User: The target is a thioredoxin-like fold domain-containing protein from the Parcubacteria group.

Target sequence: MAVVLQEISVPGCVDCARFKKLWVEKLSKEFSDAQFEEISAIEPEGQELVARHGIMASPGIVINGELFSVGPVNEKALREKLKRSSNNE

Starting nanobody, numbered sequentially along the chain: QVKLQESGGGLVQPGESLTLSCAVSVRDIYYYRLGWYRQAPGKQREMVASIIGNGDADYLDSVKGRFTVSRDNTKNTVKLQMNSLKPEDTAIYYCNADDLLRRGSEDYWGQGTQVTVSS

Predicted structure:
């Protein structure tokens, strides 16, 4: 099964933009069958995810339904998480 | 909805050059991988060149050194400069856009533009 990464973002979020660049410039190629979804915290779906996972900082990163991180994204930790999630599928 | 419109195709002689251009109607083009594919009669469509938002490009081995892909993120365009054209480059060339923030969805394709290199 493909890994699903959901990025919960807010308008004007610098760390969200930094993460999206990391994704498109590096991780999307490395994890080419992973699915990426950007979800705005100001839309109903985003508000539900913020409430469900207790997301207190942006971006919120949810991988296969499990909260991975909030705020600035650690590249090494994310890469390791994606590797584990891809291999278990 | 993403719309792609190619231009610049035509009939040329071997050794000549053409520039293909594609207008891409999207909001945040930086996050798209843009590219050019081609399909000759009786063959499968093949990737010719691709380019991501920061300018990193990849090429089909047979066109390296002759073709250059470029993008203008402010004008929402991607171009293919084709130099030293050969008869084997004859094909319909398609512009392609892939939203890297929506991986798992289908790519978007233009209608194609014909490039014919006389033999």
């Amino acid at each position: 099964m493909a890994v699903v990464l959901q990025e919960i973002s807010v308008p004007g979020c610098v760390d969200c933009a930094r993460f999206k660049k990391l994704w498109v410039e590096k991780l999307s190629k490395e994890f080419s069958d992973a699915q990426f979804e950007e979800i705005s915290a100001i839309e109903p779906e985003g508000q539900e995810l913020v409430a469900r996972h207790g997301i207190m900082a942006s971006p919120g990163i949810v991988i296969n339904g499990e909260l991975f991180s909030v705020g600035p994204v650690n590249e090494k930790a994310l890469r390791e998480k994606l590797k584990r999630s891809s291999n278990n599928e | 909805q993403v719309k792609l419109q190619e231009s610049g195709g035509g009939l040329v002689q071997p050794g000549e050059s053409l520039t293909l251009s594609c207008a891409v109607s999207v909001r945040d083009i930086y996050y798209y991988r843009l590219g050019w594919y081609r399909q000759a009669p009786g063959k499968q469509r093949e990737m010719v060149a691709s380019i991501i938002g920061n300018g990193d490009a990849d090429y089909l081995d047979s066109v390296k050194g002759r073709f250059t892909v470029s993008r203008d993120n402010t004008k929402n365009t991607v171009k293919l400069q084709m130099n030293s054209l050969k008869p084997e480059d004859t094909a319909i060339y398609y512009c392609n856009a892939d939203d890297l923030l929506r991986r798992g969805s289908e790519d978007y394709w233009g209608q194609g533009t014909q490039v014919t290199v006389s033999s």

Model: All structures and outcomes here are computed rather than measured, with each mutation's effect inferred from how a model rates the predicted interface.

User: What does L100T/L101F/R103S in the nanobody's CDR3 do?

Model: It scores far below the starting design, which remains the parent. In the parent, L100 and L101 lie against target V24, L101 also reaches K20 and F36, and R103 rests on Q35. The variant has no reliable predicted placement. Reshaping both leucines may spoil a hydrophobic fit, but the three mutations cannot be judged separately.

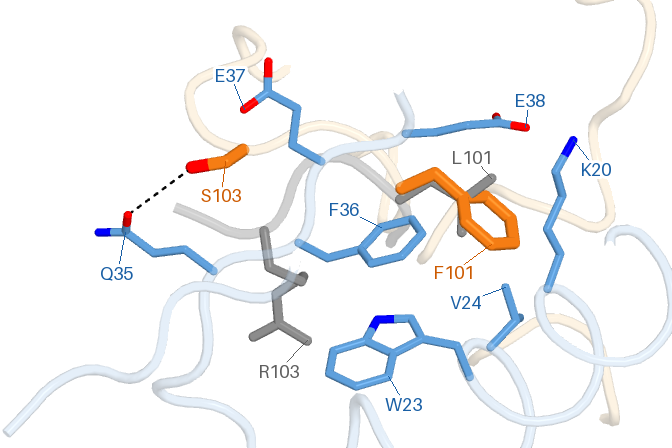
L101F and R103S near target K20, W23, V24 and Q35 to E38, with old side chains gray, new ones orange and target residues blue. Here and below, any dashes link polar atoms that lie close in one sampled model; the text counts only contacts that most of the models share.

User: What about Y30F in CDR1?

Model: This design ranks lower than the parent. Y30 leans on target K21 and hydrogen-bonds to E25. Phenylalanine keeps the K21 contact but lacks the hydroxyl, so the lost bond is the likely cost.

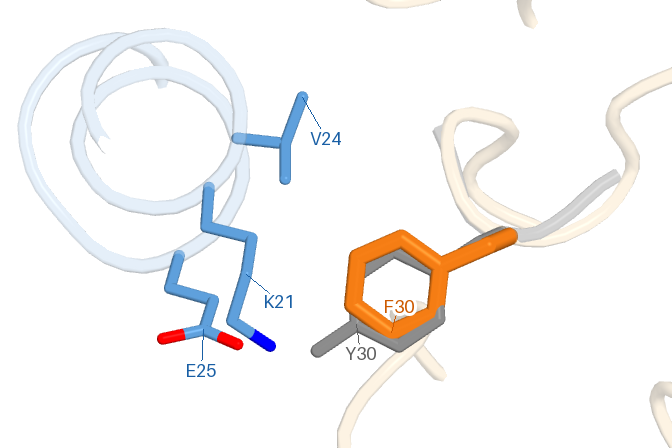
Y30F beside target K21, V24 and E25.

User: How does L101K/R103Y in CDR3 fare?

Model: It underperforms badly in silico and is dropped. The model cannot settle on a binding mode, so the old contacts offer the only clues. Lysine puts a positive charge where leucine met target V24, F36 and the likewise positive K20, while tyrosine replaces the flexible arginine at Q35. Either could be responsible.

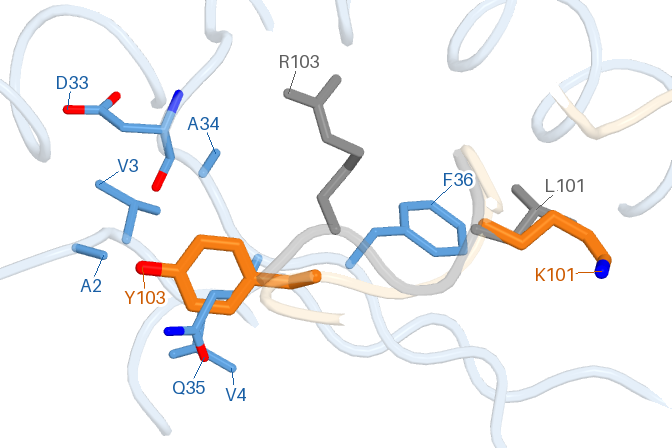
R103Y and L101K laid onto the parent's pose, with target A2 to V4 and D33 to F36.

User: And D58N in CDR2?

Model: It scores level with the parent, which stays. D58 forms a salt bridge with target K29, whereas the neutral asparagine has no lasting contact. That charge pair appears to contribute little here.

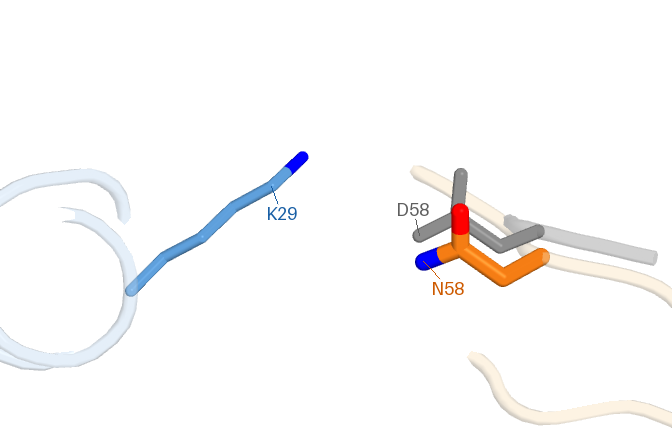
D58N with target K29.

User: What happens with I52Y/R102S/R103M, spanning CDR2 and CDR3?

Model: The combination is predicted to diminish binding sharply. In the parent, I52 sits against target E25, R102 grazes F36 and R103 meets Q35. The variant cannot be placed with confidence. Added bulk at 52 or the loss of two positive charges might explain it, but neither is isolated.

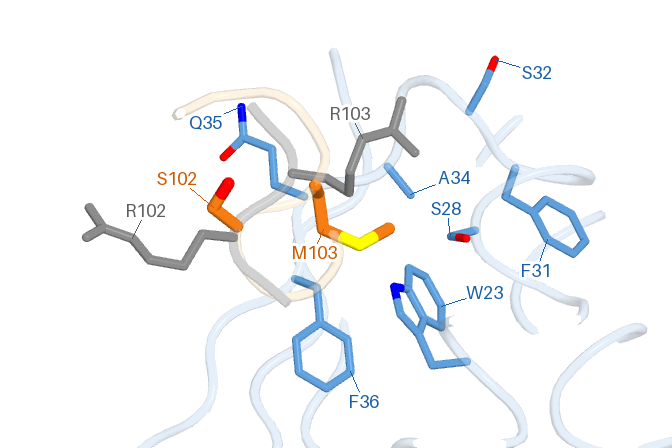
R103M and R102S laid onto the parent's pose, with target W23, S28, F31, S32 and A34 to F36.

User: What does S105L in CDR3 do?

Model: It outperforms the parent in silico and takes its place. Serine had no persistent contact, but leucine lies against E37 on a target strand. Nearby, binder L101 gains a backbone-to-backbone hydrogen bond with E38, R102 forms a salt bridge with E37, and R103 meets S28. Binder Y30 loses its contact with K21, and L101 its contact with V24. The larger nonpolar side chain may help seat CDR3 along the strand.

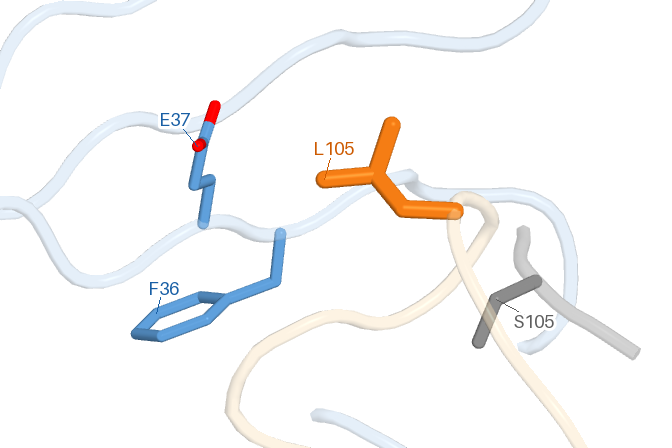
S105L next to target F36 and E37.

User: With S105L carried forward, how does D58E/L100P/L101Y do?

Model: It ranks far lower, and its position on the target is uncertain. In the parent, D58 pairs with target K29, L100 touches V24 and S28 and makes a backbone hydrogen bond to W23, and L101 meets K20, F36 and E38. Proline restricts the backbone and tyrosine needs more room than leucine, so either could disturb the loop. The longer acid at 58 is not tested separately.

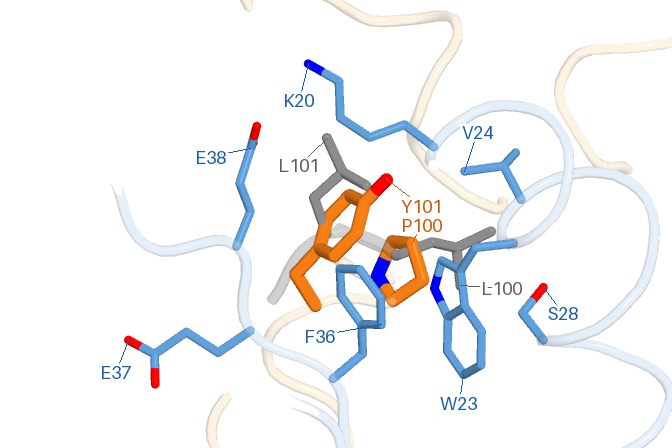
L101Y and L100P laid onto the parent's pose, with target K20, W23, V24, S28 and F36 to E38.

User: What about D58N/L101A?

Model: This pair scores far below the parent, with no dependable docking. Asparagine removes the charge facing target K29, and alanine removes most of the side chain that reached K20 and F36. Since D58N alone made no difference on the earlier parent, L101A is the likelier cause.

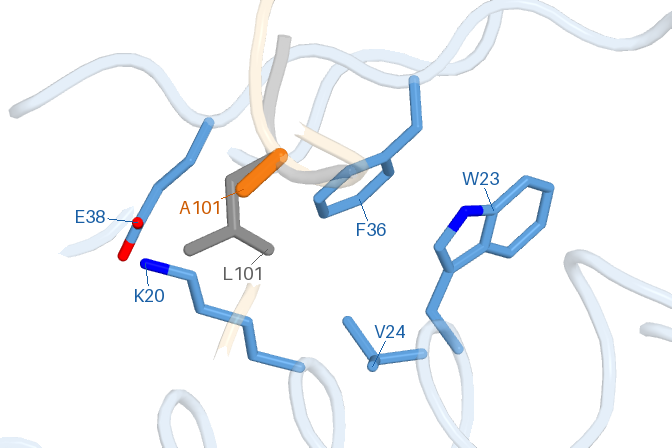
L101A among target K20, W23, V24, F36 and E38.

User: And Y31F/L101V/L105F, across CDR1 and CDR3?

Model: Predicted binding is greatly diminished. In the parent, Y31 covers target K20 and V24, L101 reaches K20 and F36, and L105 rests on E37. All three replacements are hydrophobic, yet no convincing complex emerges. Shape may matter, since valine is shorter than leucine and branches closer to the backbone, though the other two mutations could also contribute.

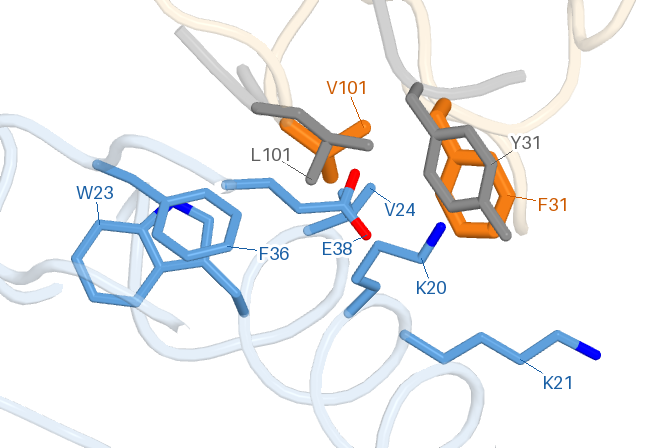
L101V and Y31F with target K20, K21, W23, V24, F36 and E38.

User: How does Y30N/Y31L/D56K, in CDR1 and CDR2, compare?

Model: It ranks far lower than the parent, and the model finds no trustworthy arrangement. The mutations remove both Y30, which bonds to target E25, and Y31, which covers K20 and V24. They also turn D56's salt bridge with target K29 into a possible repulsion. Any of these could hurt.

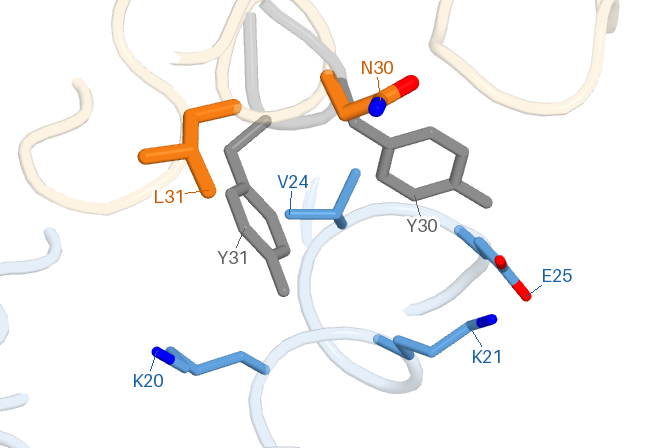
Y30N and Y31L laid onto the parent's pose, with target K20, K21, V24 and E25.

User: What does L100Q/G104N in CDR3 do?

Model: It underperforms the parent by a wide margin in silico. Q100 still touches target V24 but loses leucine's S28 contact and backbone bond to W23. G104 brushed Q35, while N104 makes no regular contact. Binder Y30 regains K21, but R102 loses its salt bridge to E37, and R103 loses its contact and hydrogen bond with S28. A polar side chain at 100 or reduced flexibility at 104 may unseat the loop.

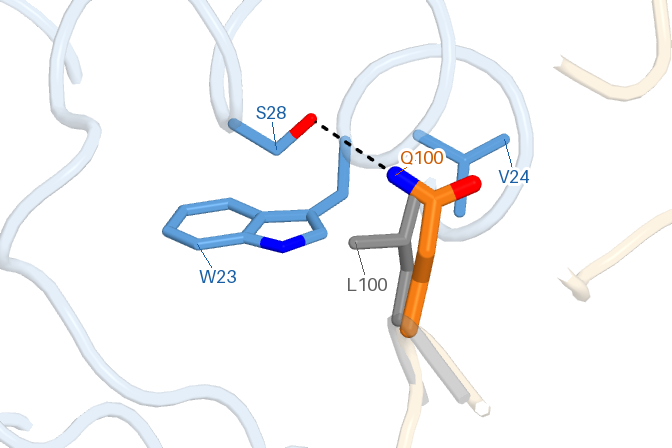
L100Q beside target W23, V24 and S28.

User: And D107E, also in CDR3?

Model: It ranks about the same, so the parent is kept. Neither acid engages the target consistently, and the charge is unchanged. Binder R103 picks up a contact with target F36, without evident benefit.

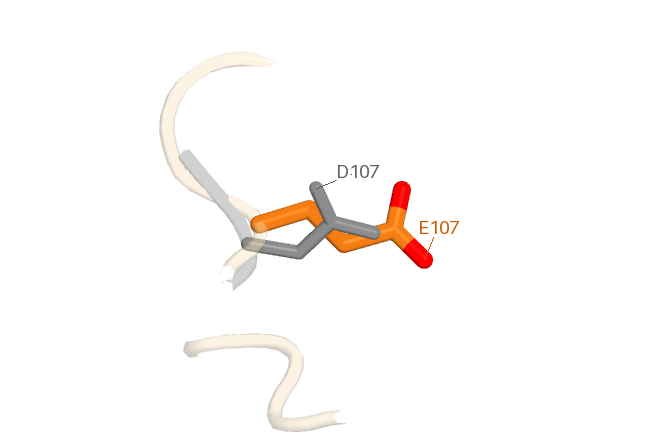
D107E, with no target residue close enough to be drawn.

User: What happens with D98E/L105W in CDR3?

Model: This design scores above the parent and replaces it. Position 98 has no stable target contact before or after. Tryptophan gives up leucine's contact with target E37 and only skims F36, while binder R103 gains contact with F36. These small shifts do not clearly explain the gain or show which mutation supplies it.

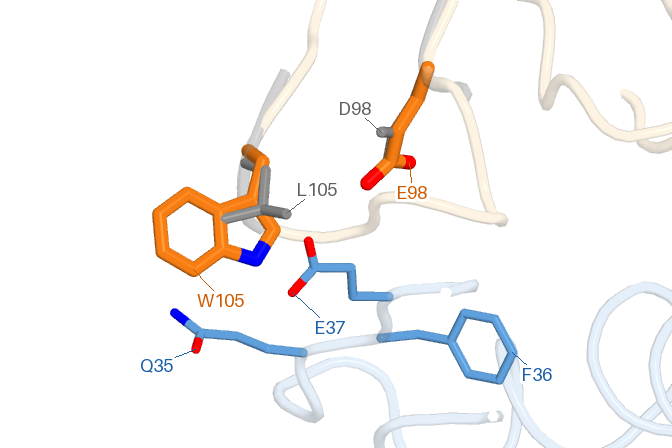
L105W and D98E near target Q35, F36 and E37.

User: Building on that, what does G53A/D99N/D107E do in CDR2 and CDR3?

Model: It is predicted to boost binding and becomes the parent. A53 lightly touches target V24, which glycine did not, while positions 99 and 107 still make no sustained contact. Binder Y30 now lies against V24 and E25, and L100 against S28. Y31 lets go of K20, and R103 stops resting on W23 and F36. The fit against the target helix may improve, but no single mutation can be credited. D107E alone was neutral on an earlier parent.

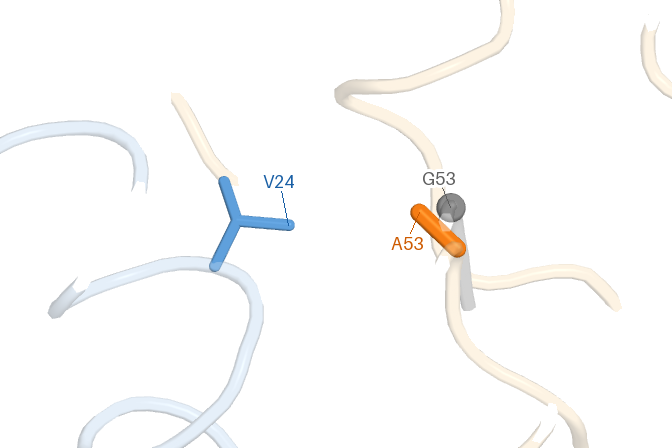
G53A beside target V24.

User: What about N54M in CDR2?

Model: It scores far below the parent. Both asparagine and methionine lie against target E25, so the contacts do not explain the drop. A short polar amide may suit that acidic neighbour better than a long nonpolar chain.

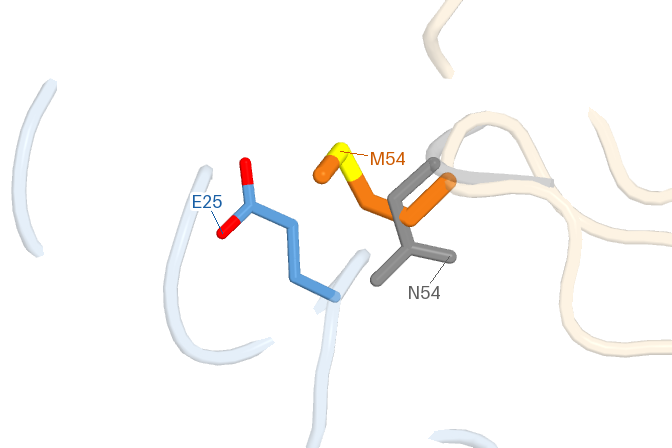
N54M with target E25.

User: And I52L in CDR2?

Model: The ranking is essentially unchanged, and the parent stays. Isoleucine rests on target E25, whereas leucine rests on K29. An aliphatic side chain of this size seems able to use either neighbour.

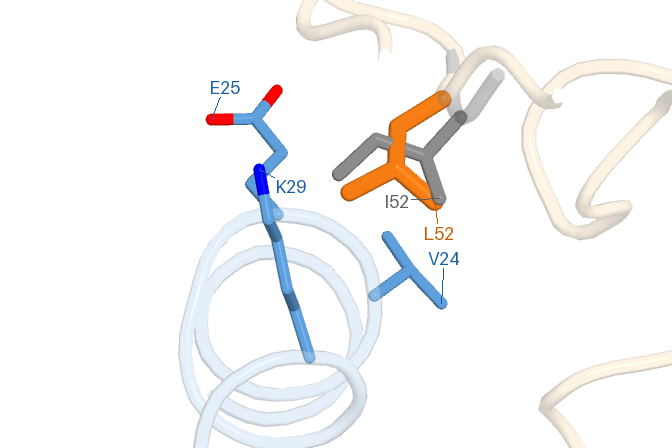
I52L with target V24, E25 and K29.

User: Which design is best overall?

Model: The one carrying G53A/D98E/D99N/S105W/D107E relative to the start. It ranks far higher than the starting nanobody, and its interface is predicted with confidence.

Its sequence: QVKLQESGGGLVQPGESLTLSCAVSVRDIYYYRLGWYRQAPGKQREMVASIIANGDADYLDSVKGRFTVSRDNTKNTVKLQMNSLKPEDTAIYYCNAENLLRRGWEEYWGQGTQVTVSS

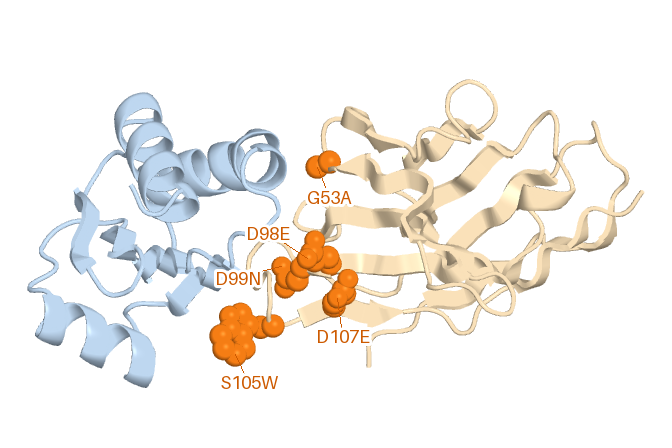
The whole final complex, with the target pale blue, the binder pale orange and side chains that differ from the start as orange spheres.

User: What does this target want from a binder?

Model: The predictions favor a binder that covers the helical face from target K20 to K29 and runs CDR3 along the strand from Q35 to E38.

In CDR3, they favor leucines at 100 and 101. L100 contacts target V24 and S28 and bonds through its backbone to W23. L101 meets K20, F36 and E38, pairing backbones with E38. Arginine suits 103, where it hydrogen-bonds to the backbone of target S28, F31, S32 and A34 and pairs backbones with F36. Every design replacing one of these three ranks far lower, although each also carries other mutations. At 105, leucine is favored over serine, and tryptophan does well alongside D98E.

On the helix, the predictions favor tyrosine at binder 30 to hydrogen-bond with target E25, and asparagine at 54 beside that same acid. The best design also keeps Y31 over target V24. Binder 52 accepts isoleucine or leucine, and the salt bridge from binder 58 to target K29 looks dispensable.

The changes to avoid, by these predictions, are removing Y30's hydroxyl, putting methionine at 54, and reshaping the core of CDR3 at 100, 101 and 103.